Engineer: The target is a DUF2507 domain-containing protein from Lactobacillus: MKDNQEHLYFLNSLYRDCILPQILGTDDQDILYWAGKHVSRQYDLSDIDELPEFFDMAEFGTLKILKQKKHSALFELSGQTVSDRLDSGSEEFSLESGIIAECIERQTQTPTEASATINPKNHTVQITAQSD

The starting minibinder is: NDDDDDDDEDREIKRRLEKHLDNVAETLPGGVALKNLIYVGLGVDEGLTDEELKRKKREAIEEHQKAFPEIPTEGITKTDRKLEEFKERKRQ

In silico complex, binder last:
Amino acid sequence: MKDNQEHLYFLNSLYRDCILPQILGTDDQDILYWAGKHVSRQYDLSDIDELPEFFDMAEFGTLKILKQKKHSALFELSGQTVSDRLDSGSEEFSLESGIIAECIERQTQTPTEASATINPKNHTVQITAQSD
Amino acid sequence: NDDDDDDDEDREIKRRLEKHLDNVAETLPGGVALKNLIYVGLGVDEGLTDEELKRKKREAIEEHQKAFPEIPTEGITKTDRKLEEFKERKRQ
């Protein structure tokens, strides 16, 4: 109980990294990216500066806004939750990418897409958002 | 037309999710509870008020606890409570 610091949004790592991939199969990236957009709407995320606190509260990890430009934004996701997921072999960060993409799209009123790049040596994930 | 393309993609992805969840509900013991928890947890029910969503989340967690009593849910309810606090602070 005291060592269970991994409180992922939906469920623990059993659900996020074991059960969901088996249920969704090859659809998991598309479905979770789409679902991330719904999560962003559910919690009314429409300001990029709200994302670090939301990610911390949801236990997705520590999110830092590294760079913000007119048509793009760069984020770094890190922390124990991320490290544990990467150690277990997970490569799926589409849910987080969808949350970020929708937040920025709602803030800017401009179509926005996001994608994740894993840095396994540093146990971090870079998420790049691009707006039209 | 671009607006129609987005709606069609959204419908297709939702249909694929529902197909996977229906298969789980039909093939696994406790699968209905698992389907309901995943569906509400992904937040993809449209048109719900905050109160309806809150009720659905509570019901799904209770159903899951009954179906899988060996799986602890304290982390799920703690996180949900934290996120509801986040929403409440935003309204202020």

Analyst: All structures and binding outcomes here are computer predictions, not measurements.

Engineer: What happens with glycine in place of the binder's Leu17, in helix 1?

Analyst: The modelled interface deteriorates sharply. Leu17 rests against the target's Ile31 and Trp34, and the mutant cannot be placed reliably on the target. Glycine removes that nonpolar side chain and may also loosen the helix. The starting design remains the reference.

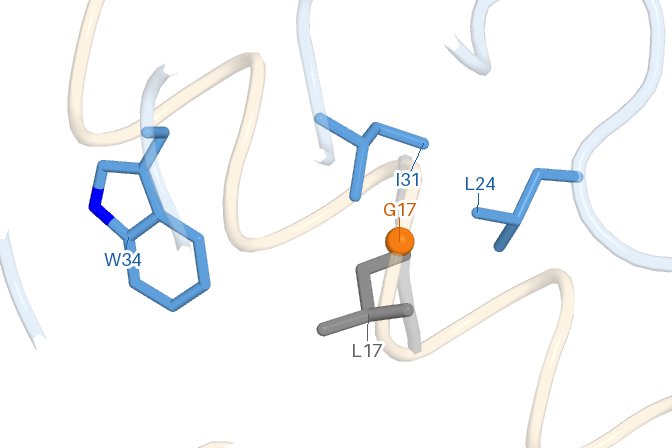
Glycine in place of Leu17 near target Ile31 and Trp34, with the old side chain gray, the new residue orange and the target's residues blue. Throughout, dashed lines are the polar contacts of just the one model drawn; the text follows the consensus of the predictions, so the two can differ.

Engineer: And leucine in place of Arg16, in helix 1, with tyrosine in place of Arg89, in helix 4?

Analyst: The pair is predicted to be tolerated, and the reference stays. Position 16 trades salt bridges to the target's Asp27 and Asp30 for packing against Asp27 and Ile31. Position 89 loses its salt bridge to target Glu53 and finds no lasting partner. These charge pairs appear dispensable.

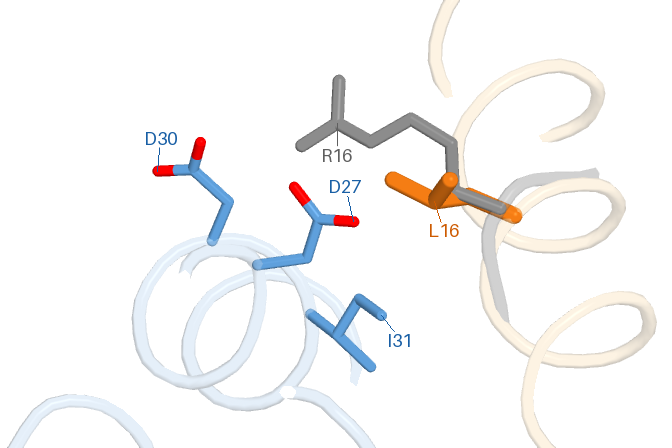
Leucine in place of Arg16, near target Asp27, Asp30 and Ile31.

Engineer: What about aspartate in place of Glu46, in a loop, and phenylalanine in place of Leu83, in helix 4?

Analyst: The modelled interface holds level, so neither is kept. Asp46 hydrogen-bonds to the target's His38, which Glu46 leans against. Phe83 occupies leucine's pocket among target Tyr43, Phe54, Met57 and Ala58, which apparently accepts a larger hydrophobic group.

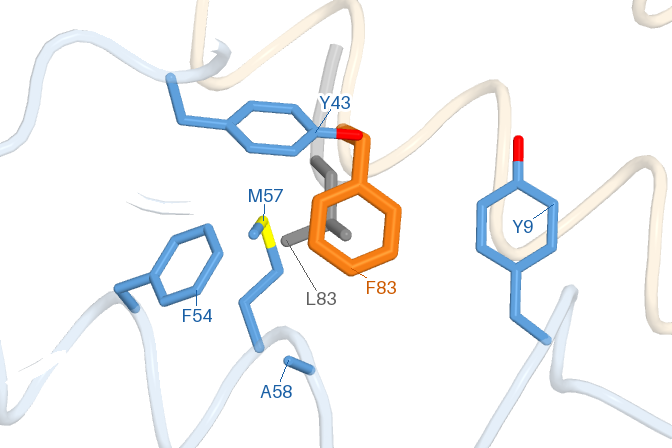
Phenylalanine in place of Leu83, near target Tyr43, Phe54, Met57 and Ala58.

Engineer: Glutamate in place of Lys14, in helix 1, with lysine in place of the loop residue Ile71?

Analyst: This mutant is predicted to be damaging. Position 14 still touches the target's Trp34, while position 71 shifts from target Leu14 to Tyr15. The binder's Val44 also loses target Ala35 and His38. A charge may suit the nonpolar site at 71 poorly, but either substitution could be responsible.

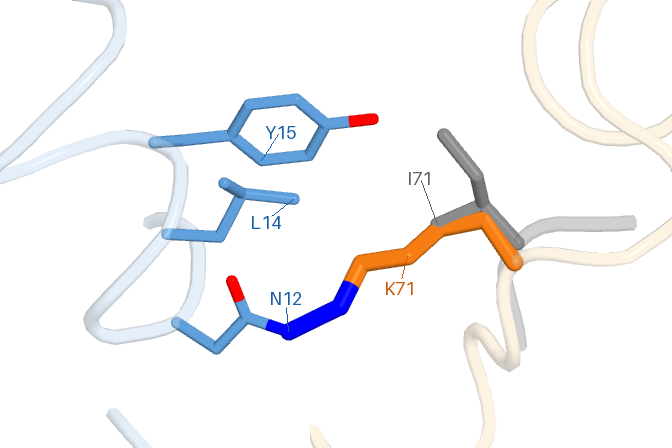
Lysine in place of Ile71, near target Leu14 and Tyr15.

Engineer: How does helix 1 take tyrosine in place of Arg16 and valine in place of His20?

Analyst: The modelled interface deteriorates. Tyr16 meets the target's Ile31 without arginine's salt bridges. His20 lies against target Ile23 and Leu24 and hydrogen-bonds to Asp27 and the Ile23 backbone, whereas valine keeps only the packing with Ile23. Since an earlier mutant does without Arg16, losing histidine's reach and polar ring is the likelier cause.

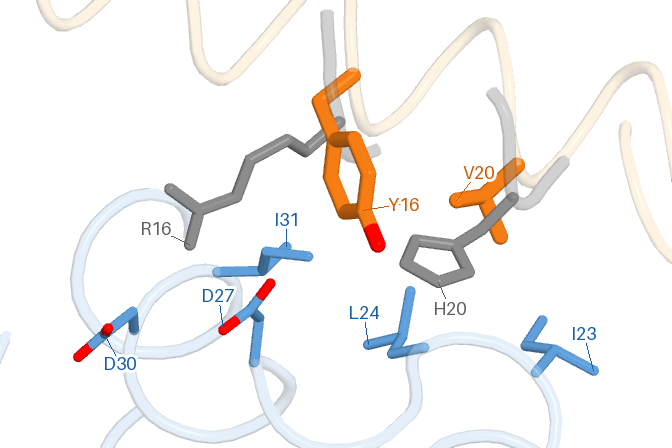
Valine in place of His20 and tyrosine in place of Arg16, near target Ile23, Leu24, Asp27 and Ile31.

Engineer: What does proline in place of Leu83 do?

Analyst: It is predicted to be damaging. Proline retains the target's Tyr43 but gives up Phe54, Met57 and Ala58, and the binder's Lys57 and Lys90 lose hydrogen bonds to that tyrosine. Proline probably underfills the pocket and, lacking a backbone amide hydrogen, disturbs helix 4.

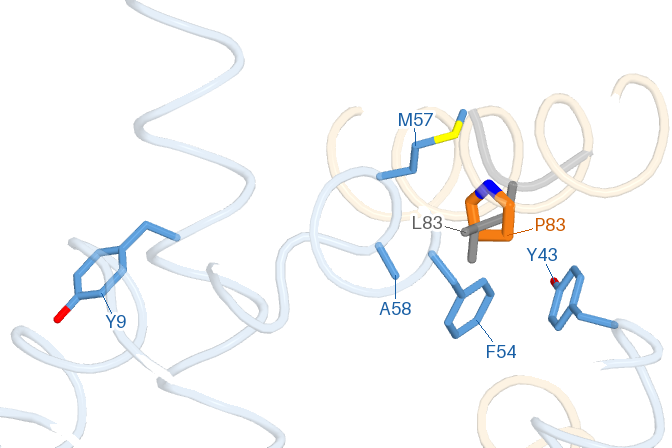
Proline in place of Leu83, near target Tyr43, Phe54, Met57 and Ala58.

Engineer: And arginine in place of Ile13 with tyrosine in place of Lys14, both in helix 1?

Analyst: They are predicted to be tolerated, without displacing the reference. Both positions stay against the target's Trp34. Arg13 exchanges contact with target Ile31 for a salt bridge to Asp30, which may compensate.

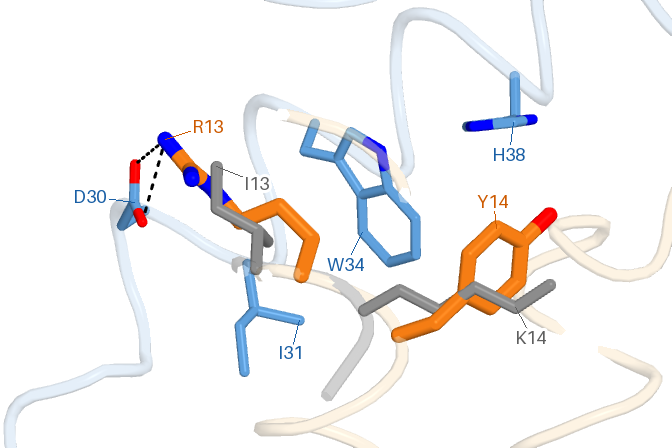
Arginine in place of Ile13 and tyrosine in place of Lys14, near target Asp30, Ile31 and Trp34.

Engineer: Phenylalanine in place of Ile71?

Analyst: The modelled interface is about as good as before, so isoleucine stays. The ring meets the target's Leu14 just as isoleucine does, and the extra bulk seems to add nothing.

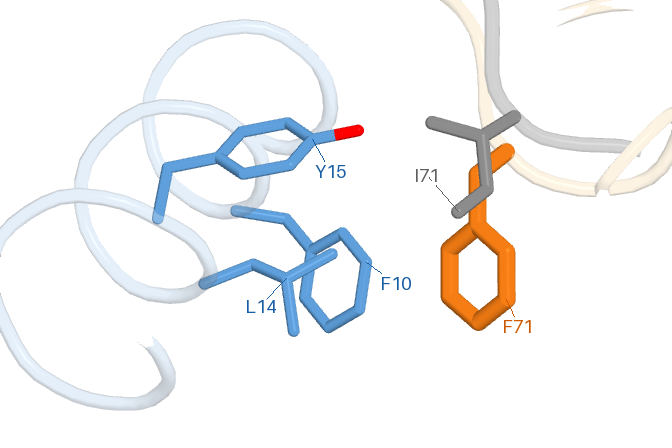
Phenylalanine in place of Ile71, near target Phe10, Leu14 and Tyr15.

Engineer: What about tryptophan in place of Gly41, in helix 2, and tyrosine in place of Lys57, in helix 3?

Analyst: Together they are predicted to be damaging. Unlike glycine, Trp41 reaches the target's Tyr15, Arg16 and Leu20. Tyr57 loses lysine's hydrogen bond to target Tyr43 and makes no stable contact. Added contact does not guarantee a gain, and the contacts leave the cause unsettled.

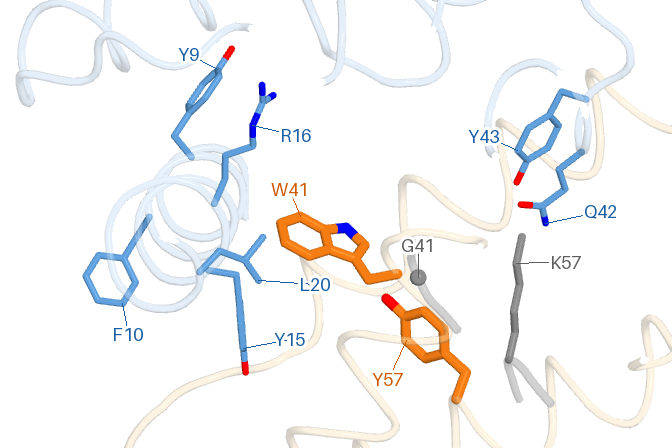
Tryptophan in place of Gly41 and tyrosine in place of Lys57, near target Tyr15, Arg16, Leu20 and Tyr43.

Engineer: Glutamine in place of Lys14, with asparagine in place of the binder's Arg16?

Analyst: This mutant is predicted to be tolerated, and the reference stands. Gln14 maintains contact with the target's Trp34, while Asn16 forfeits the salt bridges and only grazes target Asp27 and Ile31. Neither position seems to need a positive charge.

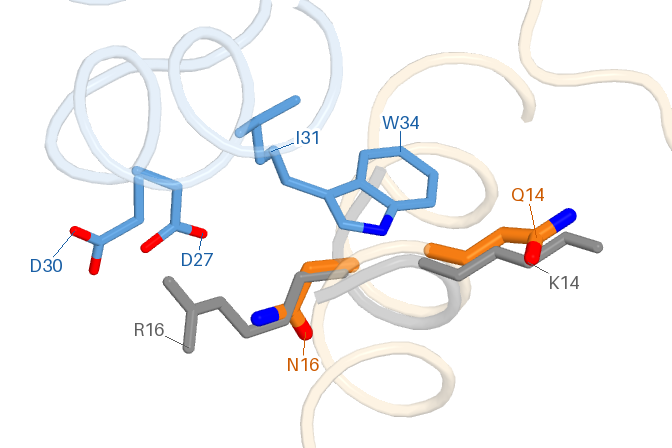
Asparagine in place of Arg16 and glutamine in place of Lys14, near target Asp27, Asp30, Ile31 and Trp34.

Engineer: How does histidine in place of Arg89 fare?

Analyst: The modelled interface neither improves nor deteriorates, so arginine stays. A hydrogen bond replaces the salt bridge to the target's Glu53, again suggesting that this charge pair is optional.

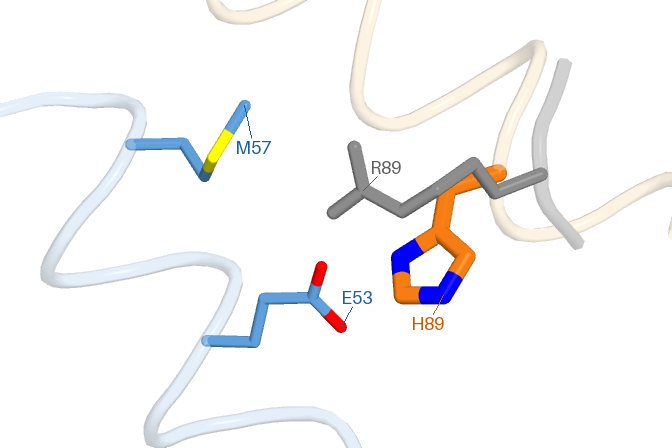
Histidine in place of Arg89, near target Glu53 and Met57.

Engineer: And arginine in place of the loop residue Val44, with leucine in place of Thr79, in helix 4?

Analyst: The pair is predicted to be tolerated but is not carried forward. Arg44 abandons valine's contacts with the target's Trp34, Ala35 and His38. Leu79 touches target Ala58, as threonine does, and the binder's Ile71 picks up target Phe10. Either Val44 matters little or gains offset its loss.

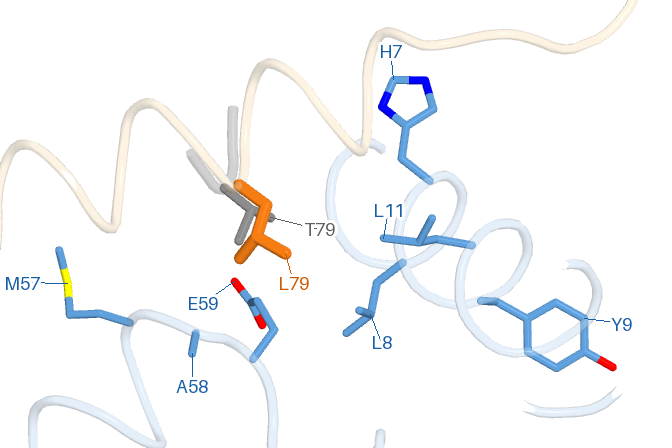
Leucine in place of Thr79, near target Leu8, Leu11 and Ala58.

Engineer: Glutamine in place of Lys87, in helix 4?

Analyst: The modelled interface holds steady, and so does the reference. Glutamine preserves the packing against the target's Tyr43 and adds a hydrogen bond to its Gln42 backbone, with no evident benefit.

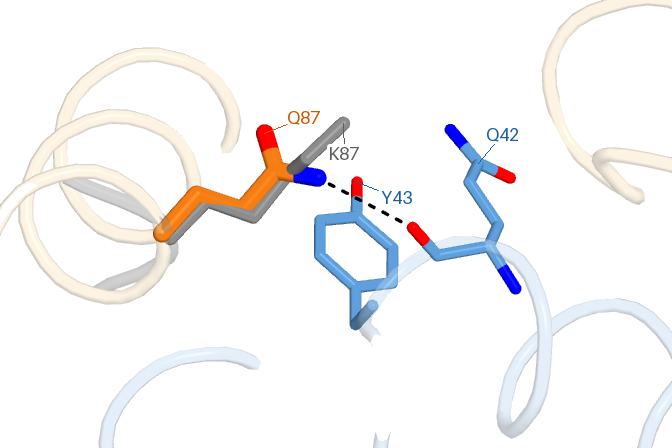
Glutamine in place of Lys87, near target Gln42 and Tyr43.

Engineer: What follows from arginine in place of Lys14 and proline in place of Leu17?

Analyst: That mutant is predicted to be severely damaging. The original residues both touch the target's Trp34, with Leu17 also meeting its Ile31, but now no dependable bound arrangement emerges. Proline is the likely cause, since it disrupts helices and glycine alone at 17 has a similar effect.

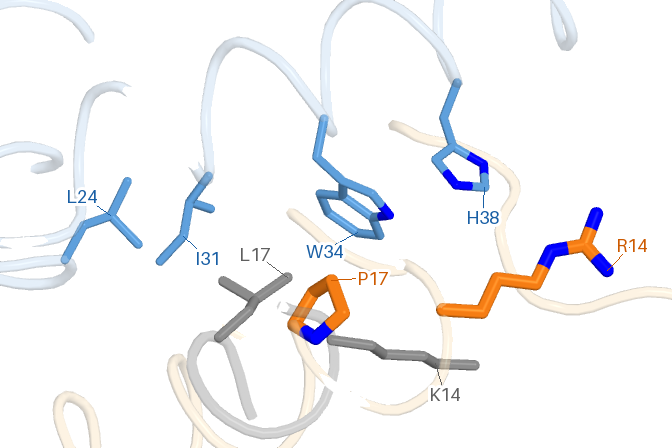
Proline in place of Leu17 and arginine in place of Lys14, near target Ile31 and Trp34.

Engineer: And arginine in place of Lys82, in helix 4?

Analyst: The modelled interface improves, and this mutant becomes the reference. Arginine keeps lysine's contact with the target's Met57 and salt bridge to Glu59, and adds hydrogen bonds to the target backbone at Asp56 and Met57. Its broad guanidinium group can engage several acceptors at once, which plausibly explains the gain.

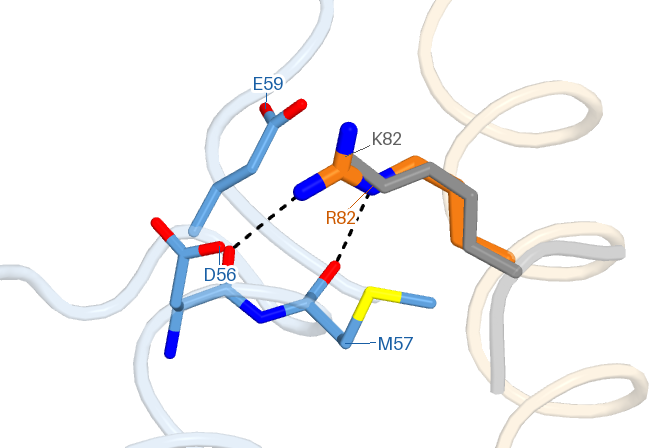
Arginine in place of Lys82, near target Asp56, Met57 and Glu59.

Engineer: Asparagine in place of Glu46, with serine in place of Lys90, in helix 4?

Analyst: Against the new reference, this is predicted to be damaging. Asn46 swaps packing for a hydrogen bond to the target's His38, as the tolerated aspartate does. That points toward Ser90, which loses lysine's hydrogen bond to the target's Asp44 backbone and salt bridge to Glu50. Short and uncharged, serine scarcely reaches that glutamate.

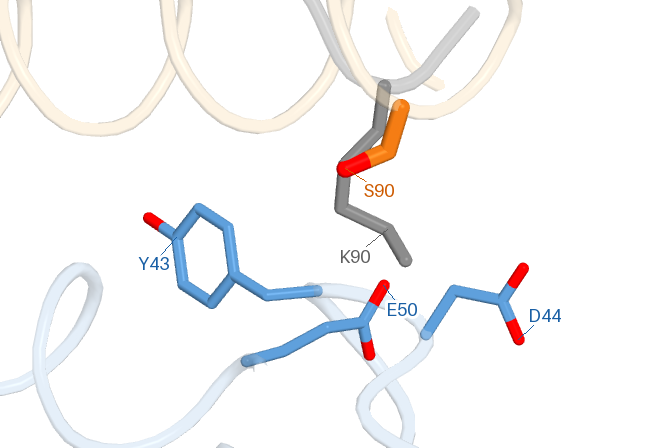
Serine in place of Lys90, near target Tyr43, Asp44 and Glu50.

Engineer: What about leucine in place of Lys78 and isoleucine in place of Thr79, both in helix 4?

Analyst: The pair is predicted to be advantageous and joins Arg82 in the reference. Lys78 has no lasting partner, whereas Leu78 lies against the target's Asn4 and Leu8. Ile79 keeps target Ala58 and also reaches Leu8. Nearby, the binder's Ile71 and Pro72 gain target Phe10, and its Glu74 gains target His7, though Arg82 loses its hydrogen bonds to the target backbone. Covering Leu8 with nonpolar side chains probably helps, but neither substitution can be credited alone.

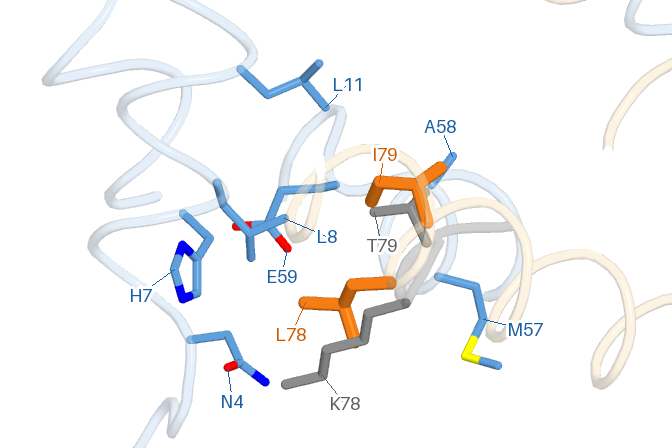
Isoleucine in place of Thr79 and leucine in place of Lys78, near target Asn4, Leu8 and Ala58.

Engineer: Phenylalanine in place of Leu53, in helix 3, with tyrosine in place of Ile71?

Analyst: Here the modelled interface deteriorates. Position 53 still meets the target's Gln42, while Tyr71 keeps target Leu14 but loses Phe10. The binder's Lys57 also loses its hydrogen bond to target Tyr43. Since phenylalanine is tolerated at 71 in the starting design, the tyrosine hydroxyl or the bulk at 53 may be at fault.

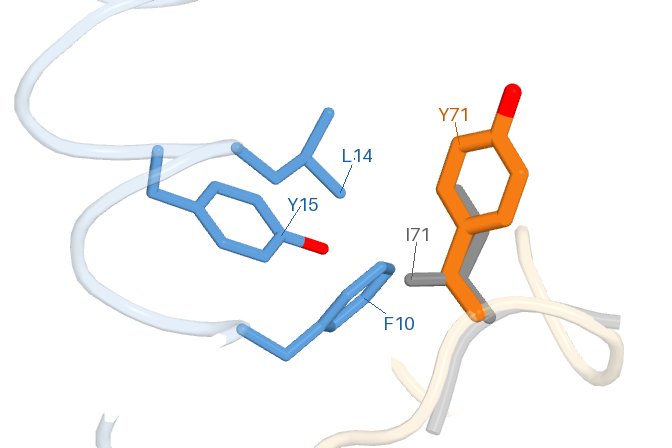
Tyrosine in place of Ile71, near target Phe10, Leu14 and Tyr15.

Engineer: And phenylalanine in place of Leu42, in helix 2, with histidine in place of Gly43, in the adjoining loop?

Analyst: The modelled interface improves, and both enter the reference. Leu42 touches only the target's Ala35, while Phe42 also reaches its Leu20 and Leu32. Gly43 merely brushes the target, but His43 settles against target Val39 and Gln42 and hydrogen-bonds through its own backbone to target His38. Fuller hydrophobic packing and a better anchored loop could both contribute.

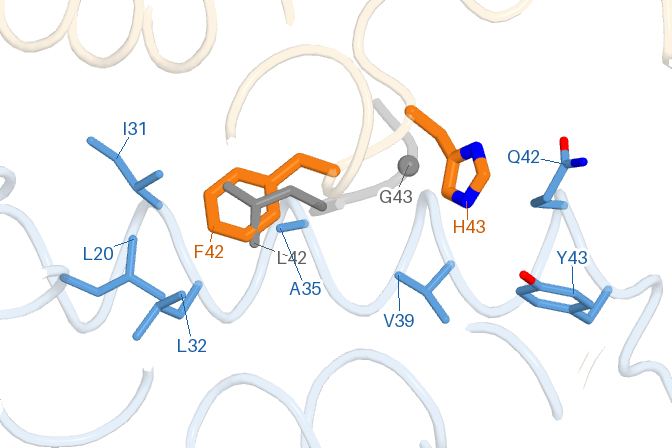
Phenylalanine in place of Leu42 and histidine in place of Gly43, near target Leu20, Leu32, Ala35, Val39 and Gln42.

Engineer: Which design is best overall?

Analyst: The one carrying Phe42, His43, Leu78, Ile79 and Arg82. Its interface is confidently modelled and predicted to be far better than the starting one. Its sequence is: NDDDDDDDEDREIKRRLEKHLDNVAETLPGGVALKNLIYVGFHVDEGLTDEELKRKKREAIEEHQKAFPEIPTEGITLIDRRLEEFKERKRQ

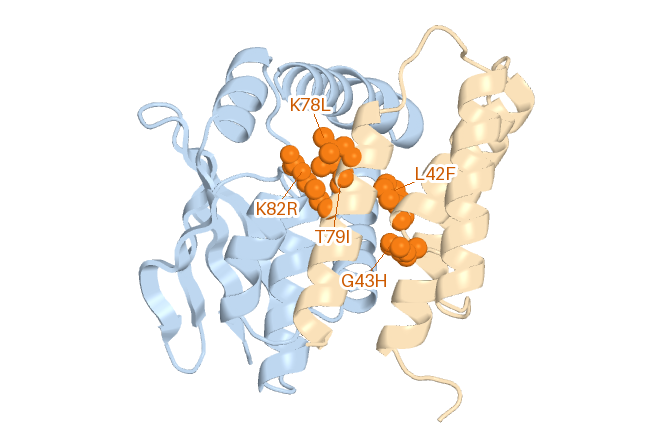
The final complex, with the target pale blue, the binder pale orange and side chains that differ from the start as orange spheres.

Engineer: So what does this target want from a binder?

Analyst: The predictions favor hydrophobic side chains on intact helices. Binder Leu17 belongs against target Ile31 and Trp34, and leucine or phenylalanine at 83 suits the target pocket of Tyr43, Phe54, Met57 and Ala58. They also favor extending that surface, with aliphatic residues at 78 and 79 over target Leu8, and with Phe42 and His43 together, spanning target Leu20, Leu32, Ala35 and Val39.

Among polar positions, they favor arginine at 82 beside target Glu59 and, less certainly, keeping the binder's His20 and Lys90. All of these can engage both the target's backbone and an acidic side chain. Binder positions 13, 14, 16, 87 and 89 appear more forgiving.

The clearest things to avoid are glycine at 17 and proline at 17 or 83. Lysine or tyrosine at 71 and bulky aromatics at 41, 53 or 57 are also suspect, though that evidence comes only from paired substitutions.